The starting design is a 94-residue minibinder that rests its first two helices and its N-terminal loop against the target, a DUF637 domain-containing protein. The structures and outcomes described here all come from computer modelling, so they are forecasts of binding rather than measurements.

Target sequence: MTKCYATGDFKKYFKENMDELGLPFPTSLFDTYNTAIATATTLVSALKTLGKGATMAELIGATTGLELLAVAASIGAAAYTGAVIGSIAVASGRSLGCGARISDLFVFAEQNNLQFEGLSTFYRLNPQILDTNLIFRKSFAARARIV

Starting design: DDYDIDYSEADFEILLITAEALFEAIEEEDYDFDGDDGDSAEENAKLYRYLRFLYRMLRRFVRRLGGRISRRQRRRARRLARLFRRYIRRLLRR

The predicted pose of the binder on its target:
């Protein structure tokens, strides 16, 4: 079975991965690859300032332009940001969607200035973000709500 | 794999929460371990792989952190280890 995504369907594949993880998101902030990267960049910037313990509510309050992310307000900012970055990588086909390779995510994150402290450990402890072949991926949402 | 992970107490807490959330999801959905069609076999293989991964990580964290684990975390880790062993065994029997 091929799990590779076509690059022309970013919006669809990003939505599919976030839905599989059980995470809400506003479509207008992630409707294209470039828009999604801009949103992720703002998230990473804010996360670096606020620290790993911040909620999305705190992150939204410390930024401008992310008010629509209120749908995810109770979720931990580090978990949400990591899931967003991973979902962009899966949707763009950089990890090829054919398998979860953290090295491909590292290259992707470096190329787009999306690196944050603990990135390697985060994705290794949360394989459901990148590995589309796992079941119960929605358990990520339950974990992410526990800050 | 081991050298890529920073074995901290904070990350251990994340692992515990992740495993607990997974087992809650399995129980809430009343997962069918005994399904015998091709789709069930594929799902069982995916779950087996994930459970083995998390169980291996649990053991590595406990070993590397040793006495830095709180009494509460140690109790949770022991409970999770029993759950991992039970479900992994069940998946191997099919």
């Amino acid at each position: 079975m091929t799990k590779c995504y076509a690059t022309g369907d970013f919006k669809k594949y990003f939505k599919e991965n976030m839905d599989e993880l059980g995470l809400p998101f506003p479509t207008s902030l992630f409707d294209t690859y470039n828009t999604a990267i801009a949103t992720a960049t703002t998230l990473v910037s804010a996360l670096k300032t606020l620290g790993k313990g911040a909620t999305m509510a705190e992150l939204i309050g410390a930024t401008t332009g992310l008010e629509l992310l209120a749908v995810a307000a109770s979720i931990g900012a580090a978990a949400y940001t990591g899931a967003v970055i991973g979902s962009i990588a899966v949707a763009s086909g950089r990890s090829l969607g054919c398998g979860a390779r953290i090295s491909d995510l590292f290259v992707f994150a470096e190329q787009n200035n999306l690196q944050f402290e603990g990135l390697s450990t985060f994705y290794r402890l949360n394989p459901q973000i990148l590995d589309t072949n796992l079941i119960f991926r929605k358990s990520f949402a339950a974990r992410a709500r526990i800050v | 794999d081991d050298y890529d992970i920073d074995y901290s107490e904070a990350d251990f807490e994340i692992l515990l929460i992740t495993a607990e959330a997974l087992f809650e999801a399995i129980e809430e959905e009343d997962y069918d371990f005994d399904g015998d069609d091709g789709d069930s076999a594929e799902e069982n293989a995916k779950l087996y792989r994930y459970l083995r991964f998390l169980y291996r990580m649990l053991r590595r964290f406990v070993r590397r952190l040793g006495g830095r684990i709180s009494r509460r975390q140690r109790r949770r880790a022991r409970r999770l280890a029993r759950l991992f062993r039970r479900y992994i065994r069940r998946l191997l029997r099919r």

At one end of the interface, binder L22, A25, I26, E29, Y31 and L47 gather around F136 in a target loop. At the other, binder I5, D6, D11, F53 and F61 lie along the target helix carrying T121, R124 and L125. Binder Y50 hydrogen-bonds to target Q128, and binder I17 touches target R143 and I146. Each step makes one or more swaps in the parent sequence, the best design up to that point, and is judged against it.

What does L15F+A25G do in the binder's first helix? The pair is predicted to be deleterious. In the parent sequence, L15 only grazes target L125, while A25 sits against target F136. The model cannot place the variant reliably. Glycine removes a methyl group and tends to loosen helices, and phenylalanine adds bulk, so either could be responsible.

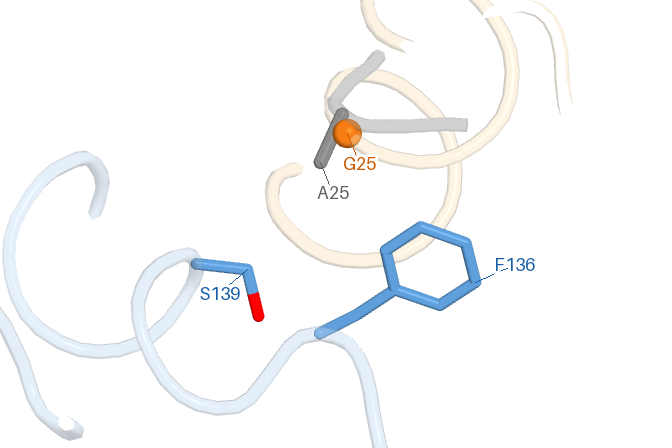
A25G is shown near target F136 and S139, with the old side chain in gray, the new one in orange and target residues in blue. In every panel, a dashed line is a polar contact in that particular model; the description keeps to bonds found in a majority of the models.

How does D4F+D11A+L22I+A25E fare, with one swap in the N-terminal loop and three in the first helix? It is predicted to destabilize the complex. Binder D4 brushes target S120, T121 and R124, D11 leans on target T121 and L125, and L22 and A25 both meet target F136. No dependable arrangement emerges afterward. A charge beside that aromatic ring may be unwelcome, but the swaps cannot be separated.

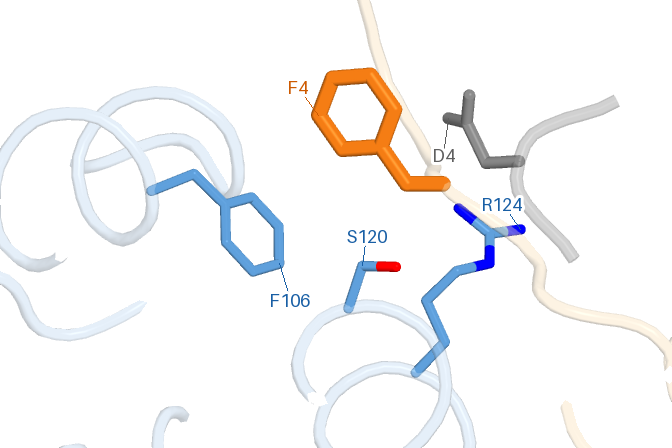
D4F is shown with target F106, S120 and R124.

What follows from I14D+E29F, both in the first helix? The predicted effect is deleterious. Binder I14 makes only glancing contact with target N126 and R143, and E29 lies against target F136. The variant's position is uncertain, leaving no new contacts to read. Aspartate is a poor helix former and phenylalanine might crowd F136, though neither explanation is established.

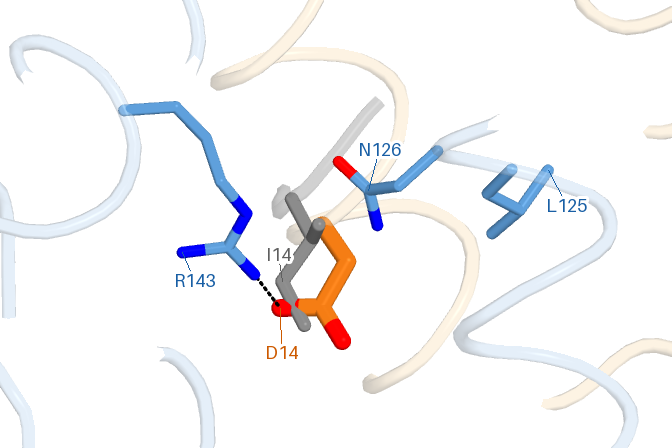
I14D is shown with target L125, N126 and R143.

Now take D11N+I17L+E29A+Y50R, which reaches into the second helix: how does it compare? This combination is predicted to be beneficial, and it becomes the parent sequence. Binder Y50 lay against target P127 and L134 while hydrogen-bonding to Q128. R50 keeps that bond, rests on Q128 and adds hydrogen bonds to the backbone of target I135 and F136. Arginine's several donors plausibly suit a loop with exposed carbonyls.

The other swaps trim contacts: N11 keeps target T121 but leaves L125, L17 keeps target I146 but leaves R143, and A29 still meets target F136, now without a charge. Meanwhile binder I14 settles onto target L125, and binder F53 loses target P127. R50 is an attractive explanation, but the gain belongs to the set.

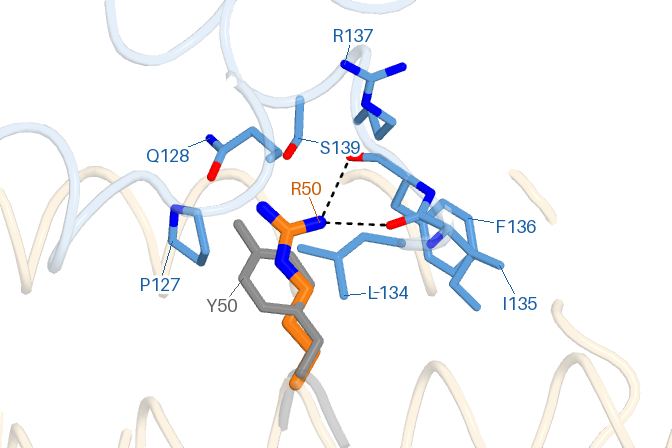
Y50R is shown with target P127, Q128, L134, I135, F136, R137 and S139.

Where does N11H+I14Y+A25L+E43M lead, across both helices? It is predicted to destabilize the complex severely. Beforehand, binder N11, I14 and A25 touch target T121, L125 and F136 respectively, and E43 skims target I135. The model finds no convincing fit for the variant. The three swaps in the first helix all enlarge side chains already in contact, so crowding is a reasonable guess.

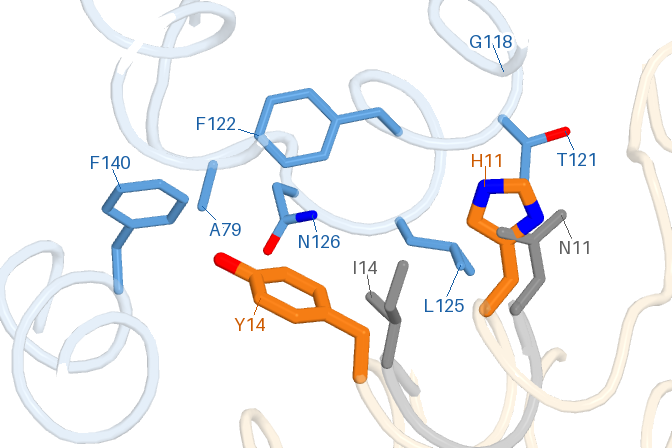
I14Y and N11H are shown with target A79, G118, T121, F122, L125, N126 and F140.

What happens with Y3H+I5Q+I26L+R50A, spread over the N-terminal loop and both helices? The result is predicted to be strongly deleterious. In the parent sequence, Y3 and I5 rest on target R124, I26 meets target F136, and R50 bonds to target Q128 and the nearby loop backbone. No trustworthy placement remains. Alanine cannot supply those side-chain hydrogen bonds, although the other swaps may also contribute.

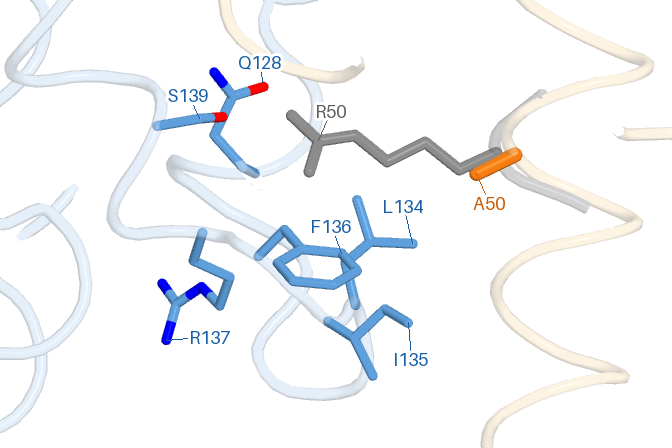
R50A, laid onto the earlier design's pose, is shown with target Q128, L134, I135, F136, R137 and S139.

What about R50K alone, in the second helix? This swap is predicted to destabilize the complex sharply. The arginine bonds to target Q128 and the backbone of I135 and F136, whereas the lysine variant cannot be positioned with confidence. Both residues are positive, so charge alone is evidently insufficient. The likely difference is arginine's broad, flat guanidinium group, which can span acceptors that lysine's single amino group cannot.

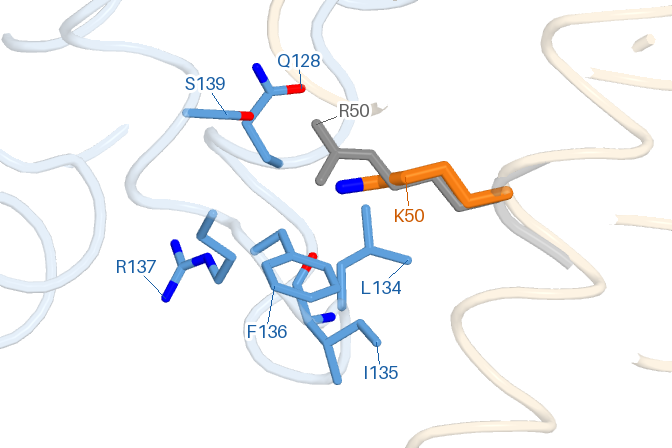
R50K, laid onto the earlier design's pose, is shown with target Q128, L134, I135, F136, R137 and S139.

How does the complex respond to I5Y in the binder's N-terminal loop? The prediction is a strongly deleterious change. Isoleucine nestles against target R124, and with tyrosine the model no longer settles on a binding mode. Since this is the only swap, it carries the blame. A compact, branched side chain probably fits here better than a long ring.

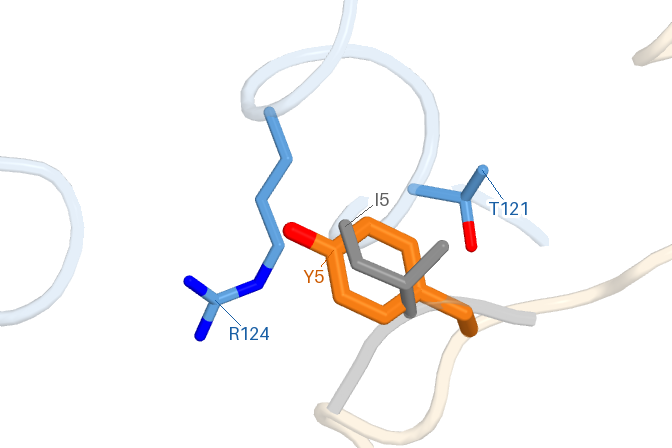
I5Y is shown with target T121 and R124.

What comes of A10E+I14E in the first helix? Together they are predicted to stabilize the complex, and both are carried forward. Binder A10 had no lasting target contact, but E10 forms a salt bridge with target K52. E14 retains the isoleucine's contact with target L125, hydrogen-bonds to N126, and both lies against R143 and forms a salt bridge with it. Binder L17 also reaches target R143, while binder F61 lets go of target L125.

Each glutamate thus finds a positive partner, though their shares of the gain are unknown. The earlier aspartate at position 14 may have been too short for this role, but it came with E29F, which clouds the comparison.

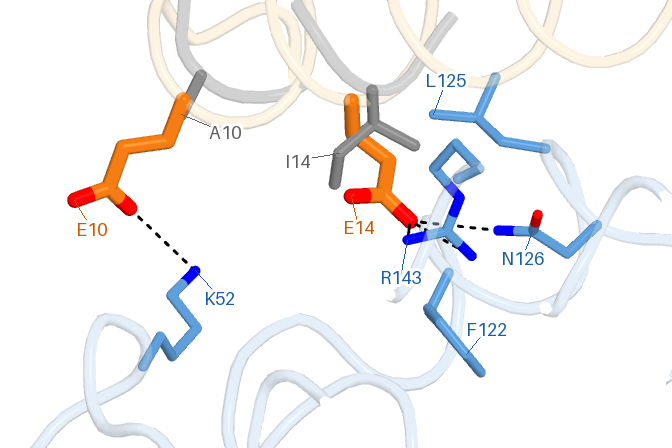
I14E and A10E are shown with target K52, F122, L125, N126 and R143.

Consider E14L+A21D+D34G+A41S, in the two helices and the loop between them: what is the effect? A large destabilization is predicted. Binder E14 engages target L125, N126 and R143, and A21 sits against target S139 and R143, while D34 and A41 have no persistent partners. The variant yields no reliable complex. Leucine can form neither the salt bridge nor the hydrogen bond, and aspartate may fit poorly at position 21, making these the likelier causes.

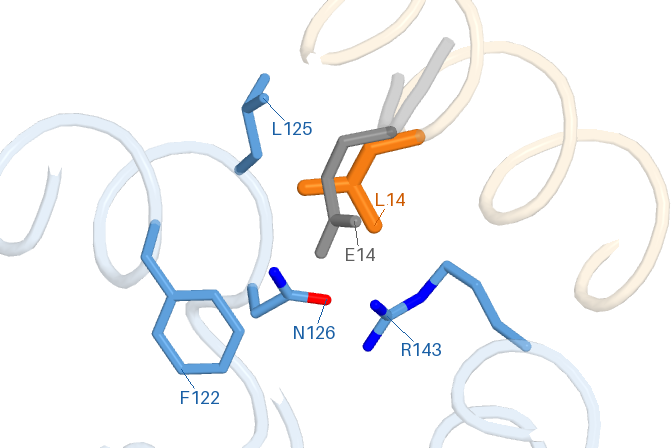
E14L is shown with target F122, L125, N126 and R143.

What does Y3W+I26M bring to the N-terminal loop and first helix? It is predicted to be highly deleterious. Binder Y3 lightly touches target S120 and R124, whereas W3 holds no stable contact. M26 meets target F136 as the isoleucine did, but neighboring binder A25 loses that ring. Flexible methionine may shape the pocket less well, yet these modest changes do not fully explain so large a drop.

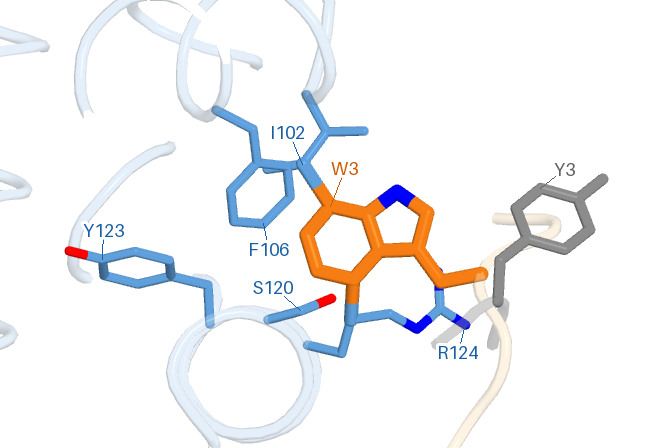
Y3W is shown with target I102, F106, S120, Y123 and R124.

How does L17E+F53L, one swap in each helix, turn out? The pair is predicted to destabilize the complex greatly. Binder L17 lies along target R143 and F53 along target R124, and the variant's placement is unresolved. An arginine offers a greasy stem and a flat face as well as a charge, so trading leucine for an acid, or removing an aromatic ring, could sacrifice useful packing.

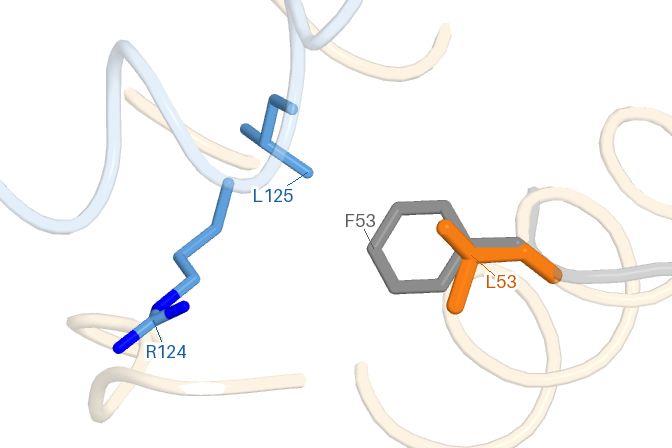
F53L, laid onto the earlier design's pose, is shown with target R124 and L125.

What is the effect of A21S in the first helix? It is predicted to be beneficial and joins the parent sequence. The alanine touched target S139 and R143. Serine touches A142 and R143 and hydrogen-bonds to the backbone of R143, while binder A25 takes up the contact with target S139. This gain belongs to one swap, probably because a hydroxyl adds a bond with little extra bulk or any charge, unlike the earlier aspartate.

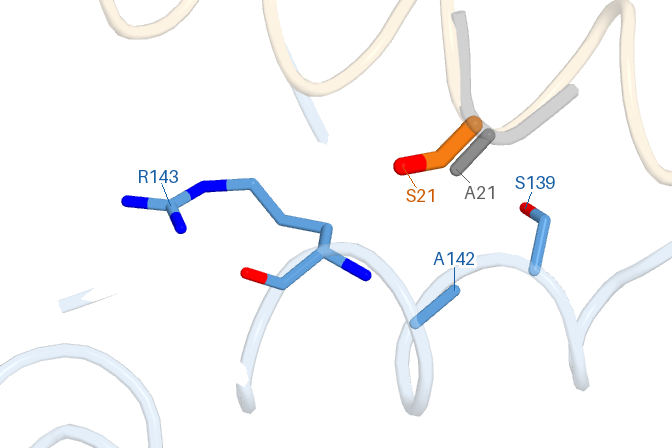
A21S is shown with target S139, A142 and R143.

And what does I5F do in the N-terminal loop? It is predicted to be markedly deleterious. Phenylalanine touches target T121 and R124, just as isoleucine does, but the binder shifts. Farther away, binder L17 loses target I146, S21 loses its bond to the backbone of target R143, and A25 leaves target S139. Together with I5Y, this suggests that a ring here pushes the rest of the interface out of register.

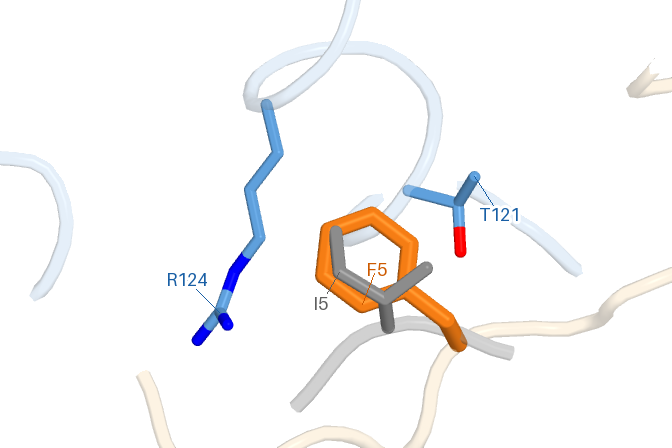
I5F is shown with target T121 and R124.

What results from D4N+L17I+A29M+R50K, across the N-terminal loop and both helices? The set is predicted to destabilize the complex heavily. In the parent sequence, D4 forms a salt bridge with target R124, L17 contacts target R143 and I146, A29 meets target F136, and R50 bonds to target Q128 and the I135 backbone. The model offers no credible arrangement afterward. Asparagine gives up the charge at position 4, and R50K was already damaging in isolation, so the other two swaps cannot be judged.

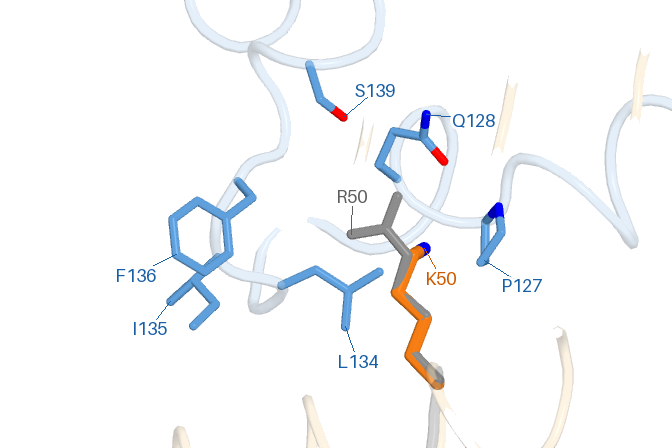
R50K, laid onto the earlier design's pose, is shown with target P127, Q128, L134, I135, F136 and S139.

The best design overall carries A10E+D11N+I14E+I17L+A21S+E29A+Y50R. It is predicted to bind far better than the starting design, and its interface is modelled with confidence.

Final design: DDYDIDYSEENFEELLLTAESLFEAIEEADYDFDGDDGDSAEENAKLYRRLRFLYRMLRRFVRRLGGRISRRQRRRARRLARLFRRYIRRLLRR

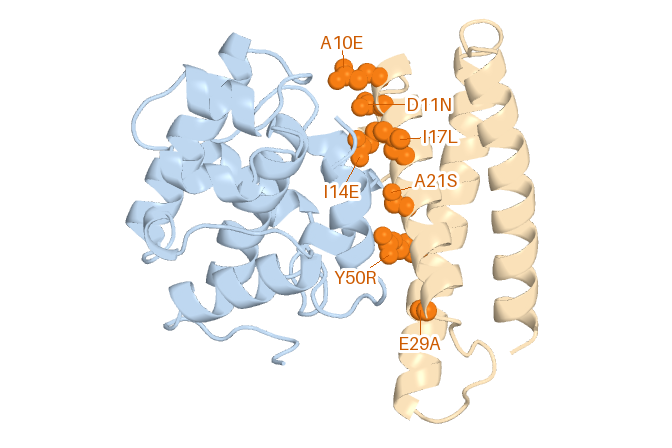
The whole final complex is shown with the target in pale blue, the binder in pale orange and the side chains that differ from the start as orange spheres.

For this target, the predictions favor a largely nonpolar cradle around its I135 and F136, built from binder L22, I26, A29, Y31 and L47, with polar anchors nearby. Binder position 50 does best with arginine, bonding to target Q128 and the loop backbone, and position 21 with serine, bonding to the backbone of target R143. Acids at binder positions 4, 10 and 14 pair with target R124, K52 and R143, while binder E14 and T18 hydrogen-bond to target N126. Isoleucine suits binder position 5, against target T121 and R124, and leucine at 17 covers target R143 and I146.

The clearest things to avoid, according to the predictions, are lysine at binder position 50 and aromatic rings at position 5. More tentatively, because those swaps came in groups, they discourage removing the glutamate at 14, replacing the alanine at 25 or altering the isoleucine at 26.